Target, a DUF2493 domain-containing protein from Aquabacterium olei: MRVLVCGGLEADDQHAVFHALDLVLTRYQVTVLIHGAARGADTLADQWAVARGIERQVFPVPPEQWERVGLAASPLRNTRMLVAGRPDALVAFPGGPGTEDMVNQARVAGLPVWRPYG

Starting design, a 65-residue minibinder: DRKANRRLFRKMRRAAEEKNMDDDTAAKKAYKFSKFKQKNGMSDKDIEELLKMSPDELLEFIKKL

The predicted pose of the binder on its target:
């Protein structure tokens, strides 16, 4: 199972992120964790994958794309995760408009979405 | 319908692969479709009509959005 993560959490939310992702492991074999290298849930989920020996596939916004397209750079990176990352599910932690964009795109793509903390 | 949405997304991705689109170009087209669907909505019947299209017809539809 390939799991995509998003959210805008703070650095001290590690326990909450680890708890939710460990619950996924109780039901599924997670083979890859996918994230966009953003601050918050992406960073915490990356730490979780390292701690659990799970492969990571990381999709940062390239600096030149940020300069070329500005505010559209993050939504386009989110679409790249869906197209190239081929996730089986999204785990979305609380966050702002960037998290909402990821959730909306995932739903259009027919991806199961889990929001463990709303 | 989540299953219909998933079939359509996978069909769009496969159509892009058949045309040897790079991931960035394919992502741009998928993003354009995602924004269209979020703004305008699509009935289950609309999705089924898109699923009946050939790969070329589907990519042409997305181009016109």
């Amino acid at each position: 199972m390939r799991v995509l993560v998003c959210g805008g959490l703070e650095a001290d939310d590690q326990h909450a992120v680890f708890h939710a992702l460990d619950l996924v492991l109780t039901r599924y074999q997670v083979t890859v964790l996918i994230h966009g290298a953003a601050r918050g849930a992406d960073t915490l989920a990356d730490q979780w994958a390292v701690a659990r020996g799970i492969e990571r596939q990381v999709f940062p916004v390239p600096p030149e794309q940020w300069e070329r397209v500005g505010l559209a750079a993050s939504p386009l990176r989110n679409t790249r995760m869906l197209v190239a990352g081929r996730p089986d599910a999204l785990v979305a932690f609380p966050g702002g408009p960037g998290t909402e964009d990821m959730v909306n795109q995932a739903r259009v793509a027919g991806l199961p979405v889990w929001r463990p903390y709303g | 319908d989540r299953k219909a949405n998933r079939r359509l997304f996978r069909k769009m991705r496969r159509a892009a692969e058949e045309k040897n689109m790079d991931d960035d170009t394919a992502a741009k087209k998928a993003y354009k479709f995602s924004k269209f669907k979020q703004k305008n909505g699509m009935s289950d019947k609309d999705i089924e009509e898109l699923l009946k299209m050939s790969p070329d017809e589907l990519l042409e539809f997305i181009k016109k959005l």

The site spans two target helices and the loops that follow them. It offers a largely nonpolar patch (P75, L76, T79, L82, V83, V108, A109) bordered by R80 and R86. The binder's first helix lays R2, R6, F9, R13 and E17 along one side, and its second brings in D23, D24, A27, Y31, F33, K37 and Q38. All structures and binding outcomes here are predicted, not measured.

Round 1 makes D23E and S54T, and prediction places the pair far below the starting design. Binder D23 rests against target A84, while S54 lies in a binder loop with no steady contact. The variant has no reliable bound pose, and the contacts do not explain why such mild mutations cost so much. The starting design remains the current lead.

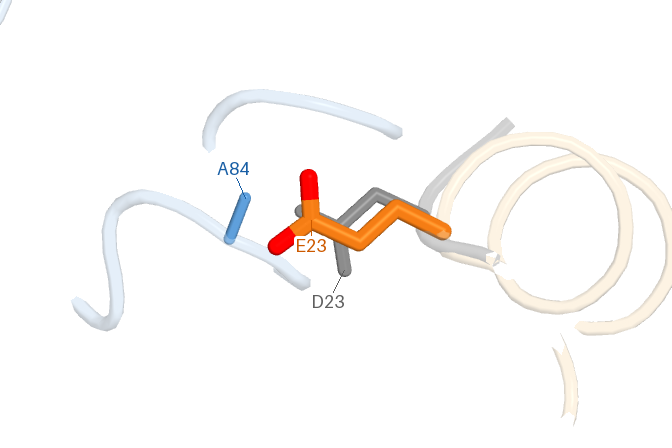
D23E beside target A84, with the old side chain in gray, the new one in orange and the target in blue. Each close-up shows one of several predicted models, with close polar atoms joined by dashes; the text goes by what most predictions agree on, which may be fewer bonds.

Round 2 tries F9Y with E17K, and the predicted verdict is much worse. Binder F9 sits among target L82, V83 and A109, and E17 forms a salt bridge with target R86. The variant cannot be placed with confidence. A hydroxyl in a nonpolar patch and a lysine facing an arginine are both plausible causes.

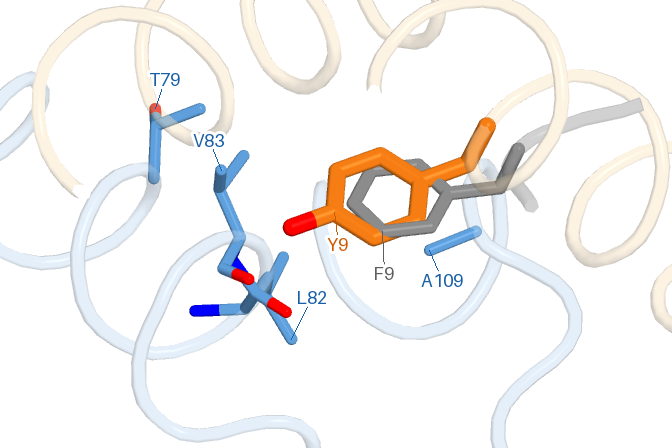
F9Y laid onto the earlier pose, with target T79, L82, V83 and A109.

The round 3 mutant, R6K with A27Q, is classed by prediction as strongly affinity-reducing. Binder R6 lies against target G110, and A27 against target T79 and R80. No dependable pose remains. Glutamine may be too long or polar for the alanine's space, or lysine may be a poor substitute for arginine at the target loop.

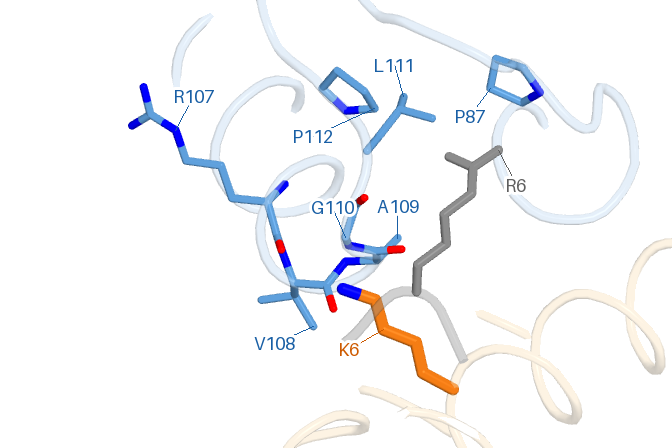
R6K laid onto the earlier pose, with target P87 and R107 through P112.

In round 4, the variant with M12I and A27V is predicted to be affinity-enhancing. Binder position 12 has no steady target contact before or after. V27 keeps the contacts with target T79 and R80 and adds L76, while binder D23 leaves target A84. A compact, branched side chain probably fills this surface better, though M12I may contribute indirectly. Both mutations pass into the current lead.

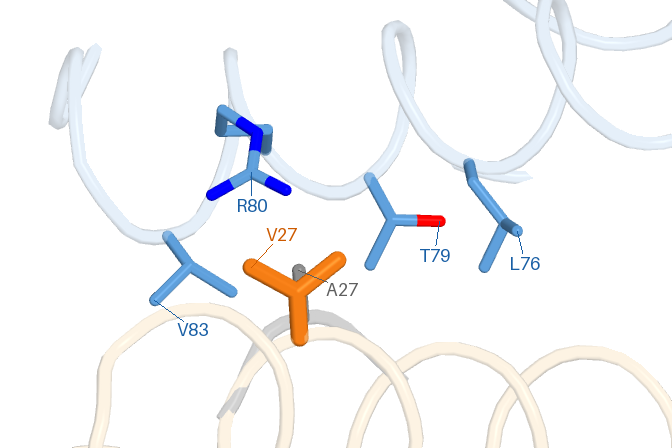
A27V among target L76, T79, R80 and V83.

Round 5 brings Y31F and F33K, which modelling puts far below the current lead. Binder Y31 covers target P75, L76 and T79, and F33 leans on target V108. The variant's placement is uncertain. It loses a hydroxyl and puts a charge where a ring meets a valine, and either could be responsible.

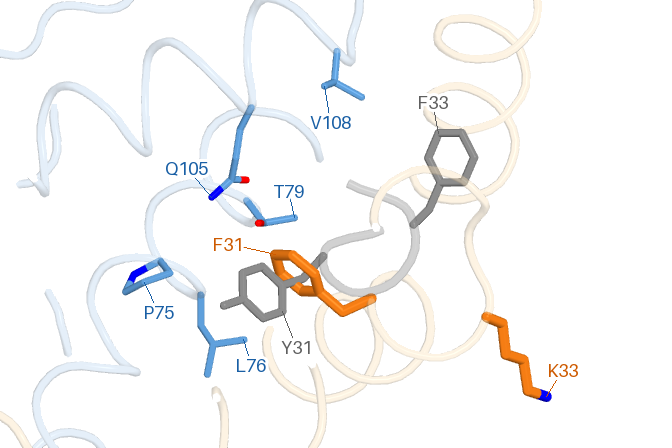
Y31F and F33K with target P75, L76, T79, Q105 and V108.

Round 6 pairs R13L with Q38K, and the prediction, in a word, is worse. Binder R13 touches target V83 and R86, whereas L13 keeps only V83. Binder K38 still meets target N104, but F9 loses target V83. Relieving the like-charge pairing with target R86 looks attractive, yet the arginine's reach may be worth more, unless the cost lies with Q38K.

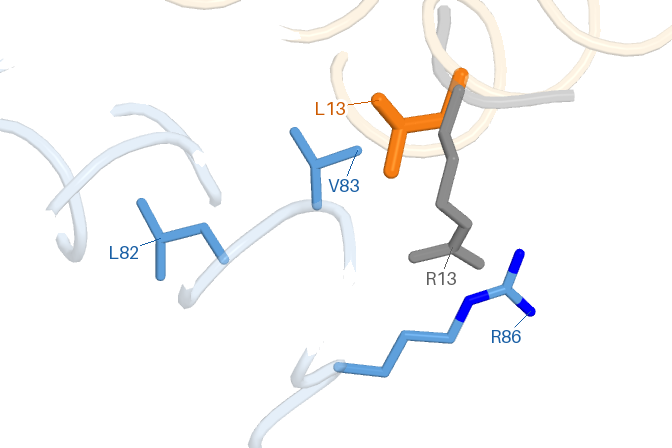
R13L beside target L82, V83 and R86.

For round 7's mutant, R2A with F9Y, the computed class is sharply affinity-reducing. Alanine removes most of the binder side chain lying over target G110 and P112, and tyrosine again brings a hydroxyl to target L82, V83 and A109. No trustworthy pose emerges. A second setback with F9Y casts suspicion on that hydroxyl without isolating it.

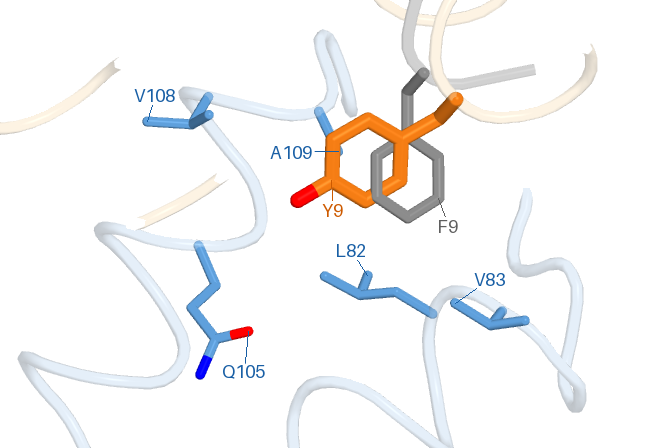
F9Y with target L82, V83, Q105, V108 and A109.

Round 8's variant, R2H with R6F, is expected to lower affinity greatly. Both binder arginines lie along the target loop at G110, with R2 also reaching P112. With rings in their place, the binder finds no clear position, which suggests that this loop prefers a long, flexible, polar side chain from at least one of them.

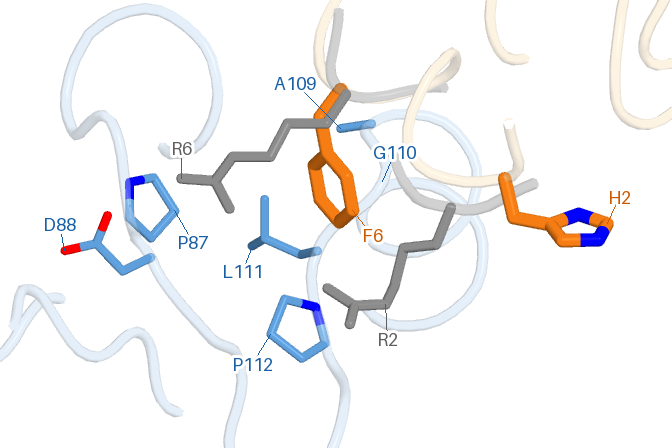
R6F and R2H laid onto the earlier pose, with target P87, D88 and A109 through P112.

Round 9 combines F9R and D23G, and prediction ranks them far beneath the current lead. Binder D23 only grazes target R80, but F9 occupies the nonpolar patch at target L82, V83 and A109. The variant has no settled pose. Burying a charge there is probably costly, and glycine may also loosen the binder's second helix.

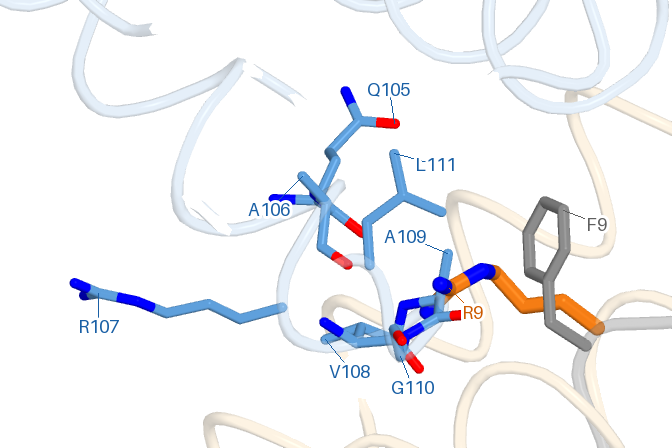
F9R laid onto the earlier pose, with target Q105 through L111.

Round 10 makes R2W and K37T, and the word for its predicted effect is neutral. Binder W2 just brushes target G110 and gives up P112, while T37 keeps the contact with target V108. Binder N5 gains a hydrogen bond to the backbone of target R107. Both positions seem tolerant, although gains and losses may cancel. Neither mutation is kept.

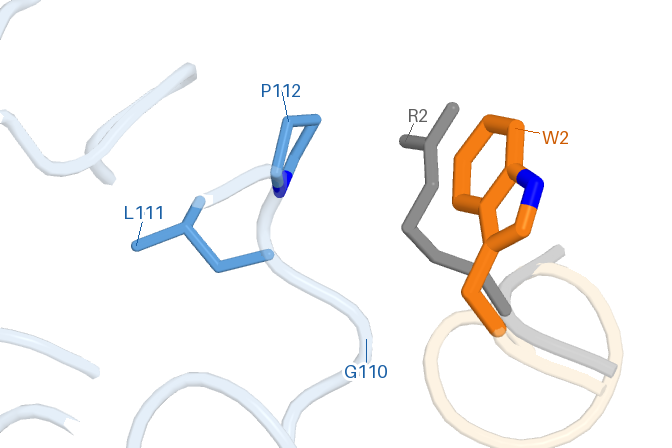
R2W beside target G110, L111 and P112.

The round 11 mutant, V27Y with F33V, is computed to be severely affinity-reducing. Binder V27 fits against target L76, T79 and R80, and F33 against target V108. No convincing complex forms. Tyrosine may overfill the first space, while valine may fall short in the second.

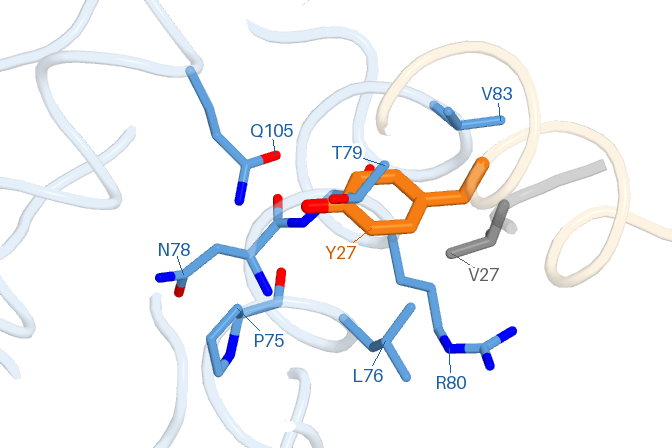
V27Y laid onto the earlier pose, with target residues including L76, T79, R80 and V83.

In round 12, V27L with Q38Y is likewise predicted to lower affinity by a wide margin. Leucine keeps binder position 27 nonpolar but reaches farther toward target L76, T79 and R80, and tyrosine replaces a glutamine that touches target N104. With no reliable pose to inspect, crowding at either place is only a guess.

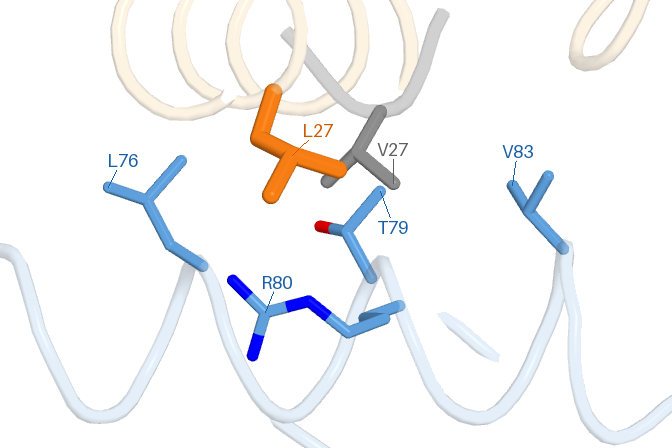
V27L among target L76, T79, R80 and V83.

Round 13 introduces E17H and D24N, which land far below the current lead in prediction. Binder E17 and D24 form salt bridges with target R86 and R80, respectively. Both negative charges go, and so does confidence in the pose. Since asparagine nearly preserves aspartate's shape, lost charge is a likely explanation, though the two bridges cannot be weighed separately.

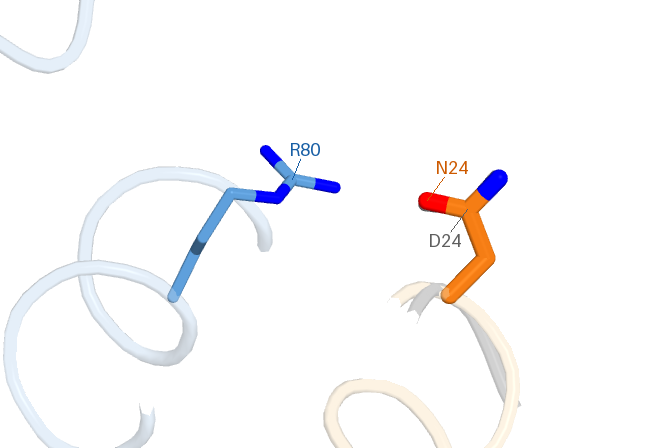
D24N beside target R80.

Round 14 tries Y31W and F33L, and the short prediction is much worse. Tryptophan enlarges the binder ring that covers target P75, L76 and T79, and leucine replaces the ring at target V108. The variant cannot be positioned reliably, so hydrophobic character alone seems insufficient at one or both positions.

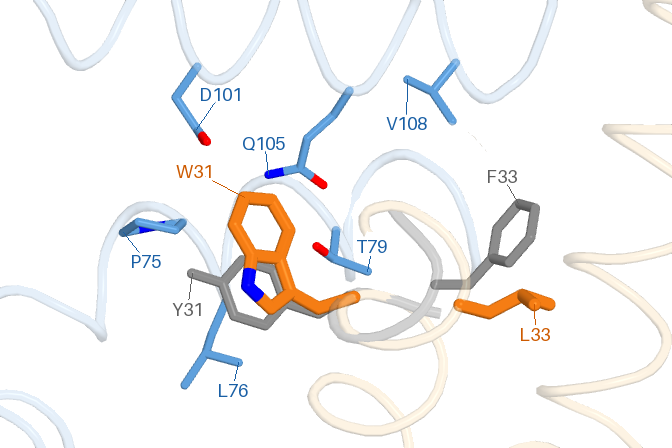
Y31W and F33L with target P75, L76, T79, D101, Q105 and V108.

Round 15's mutant, D23E with A30I, is classed by prediction as affinity-enhancing. Binder D23 and A30 hardly reach the target, whereas E23 lies against target R80 and forms a salt bridge with it, and I30 settles onto target T79 and V83. Binder N5 and R13 gain hydrogen bonds to the target backbone at R107 and L82, respectively. Binder K28 is no longer near the like charge of target R68, and F9 loses target V83.

Both longer side chains appear to close gaps, and both join the current lead. D23E is also part of round 1's large loss, so its value may depend on neighbors such as binder V27 and I30, or S54T may account for that earlier result.

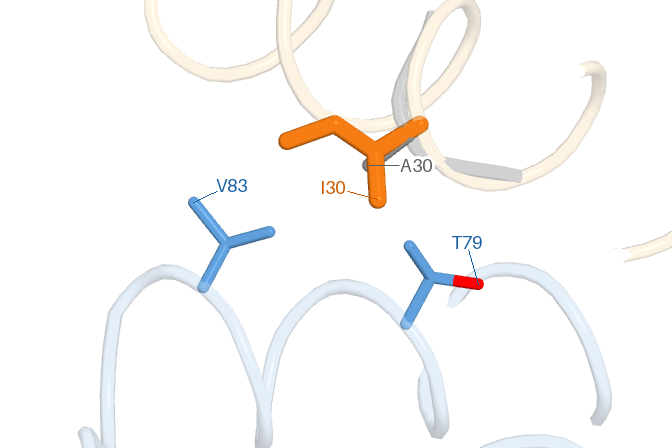
A30I against target T79 and V83.

Round 16 makes R6H and Y31V, and modelling places them far below the current lead. In that lead, binder R6 hydrogen bonds to the backbone of target P87 and A109, as well as touching G110. The variant has no dependable pose. Histidine probably cannot span those backbone groups, and valine offers target P75, L76 and T79 less surface than tyrosine does.

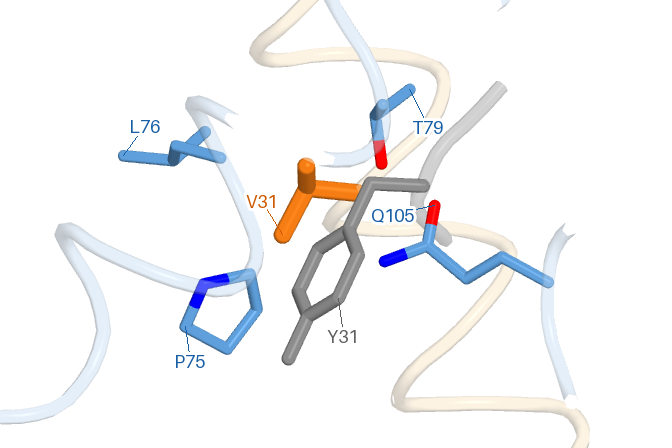
Y31V with target P75, L76, T79 and Q105.

Round 17 pairs E23R with Y31Q, and the computed verdict is far worse. E23R turns a salt-bridge partner of target R80 into a like charge, and Y31Q takes the ring away from target P75, L76 and T79. Repulsion, lost packing or both could explain why no clear pose survives.

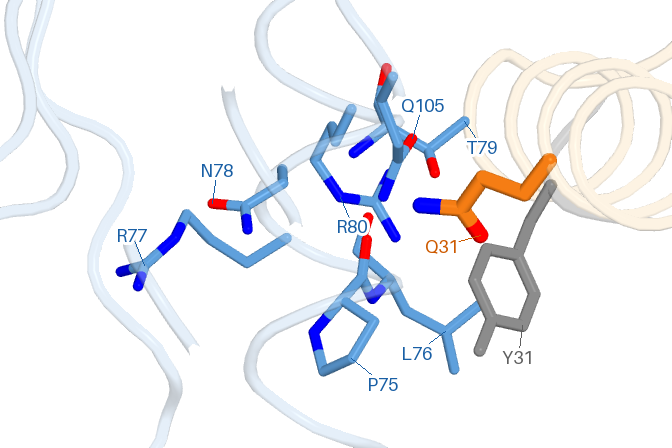
Y31Q laid onto the earlier pose, with target P75 through R80 and Q105.

The round 18 mutant, A4L with K28A, is predicted to be affinity-neutral. Binder position 4 makes no steady contact as either residue, and position 28 only skims target L76 before and after. Their place at the margins probably explains the indifference. The current lead is unchanged.

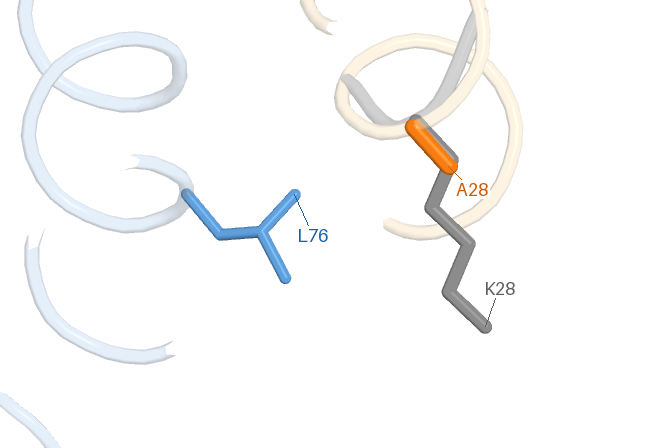
K28A beside target L76.

In round 19, the variant with R13D and Y31I is modelled as strongly affinity-lowering. Binder R13 lies across target V83 and R86 and hydrogen bonds to the backbone of L82, while Y31 covers target P75, L76 and T79. The new pose is unreliable. Aspartate complements target R86 in charge but lacks arginine's reach and hydrogen-bond donors, and isoleucine may be a poor stand-in for the ring.

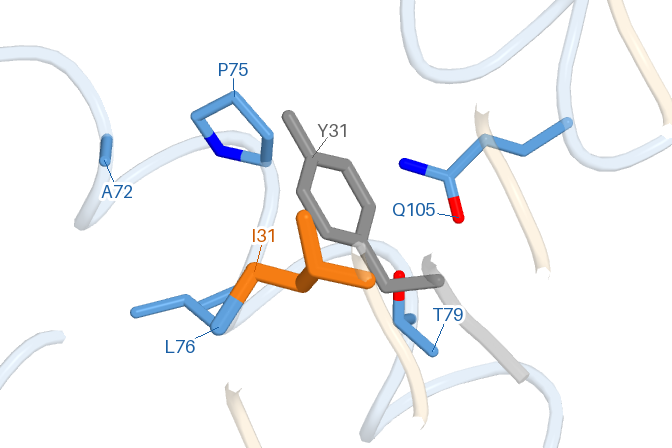
Y31I with target A72, P75, L76, T79 and Q105.

The best design overall comes from round 15. It carries M12I, D23E, A27V and A30I, has a confidently modelled interface, and is predicted to bind far better than the start.

Final design: DRKANRRLFRKIRRAAEEKNMDEDTAVKKIYKFSKFKQKNGMSDKDIEELLKMSPDELLEFIKKL

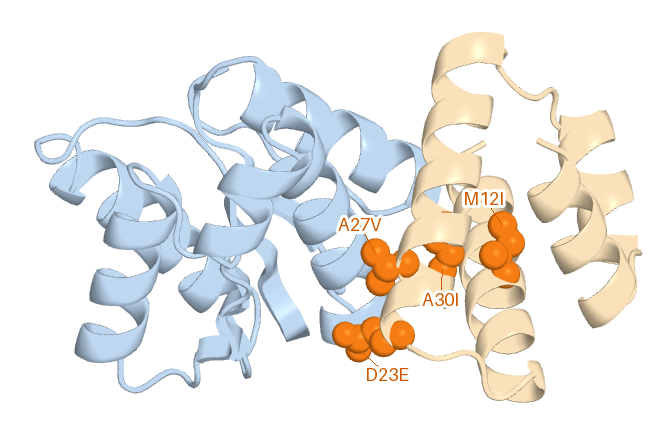
The final complex, with the target in pale blue, the binder in pale orange and the side chains from M12I, D23E, A27V and A30I as orange spheres.

The predictions favor a binder that fills the surface around target L76, T79 and V83 with branched, nonpolar side chains, here V27 and I30. Both gains include replacing an alanine at this surface, although variants with glutamine, leucine or tyrosine at position 27 fare far worse. Around this center, the favored design keeps its aromatics: F9 on target L82 and A109, Y31 on target P75, L76 and T79, and F33 on target V108. Every variant that alters one of them falls steeply, even when the exchange is conservative.

At the edges, the predictions favor acids facing the target's arginines, with binder E17 at target R86 and binder E23 and D24 at target R80. They also favor hydrogen-bond donors that reach the target backbone, supplied by binder N5, R6 and R13. Binder positions 2, 4, 28 and 37 look the most forgiving. The changes to avoid are added polarity at position 9, extra bulk at 27, replacing the rings at 31 and 33, shortening R6 or R13, and neutralizing or reversing the acids. Because every round changes two residues, these preferences are inferences, firmest where different pairings agree.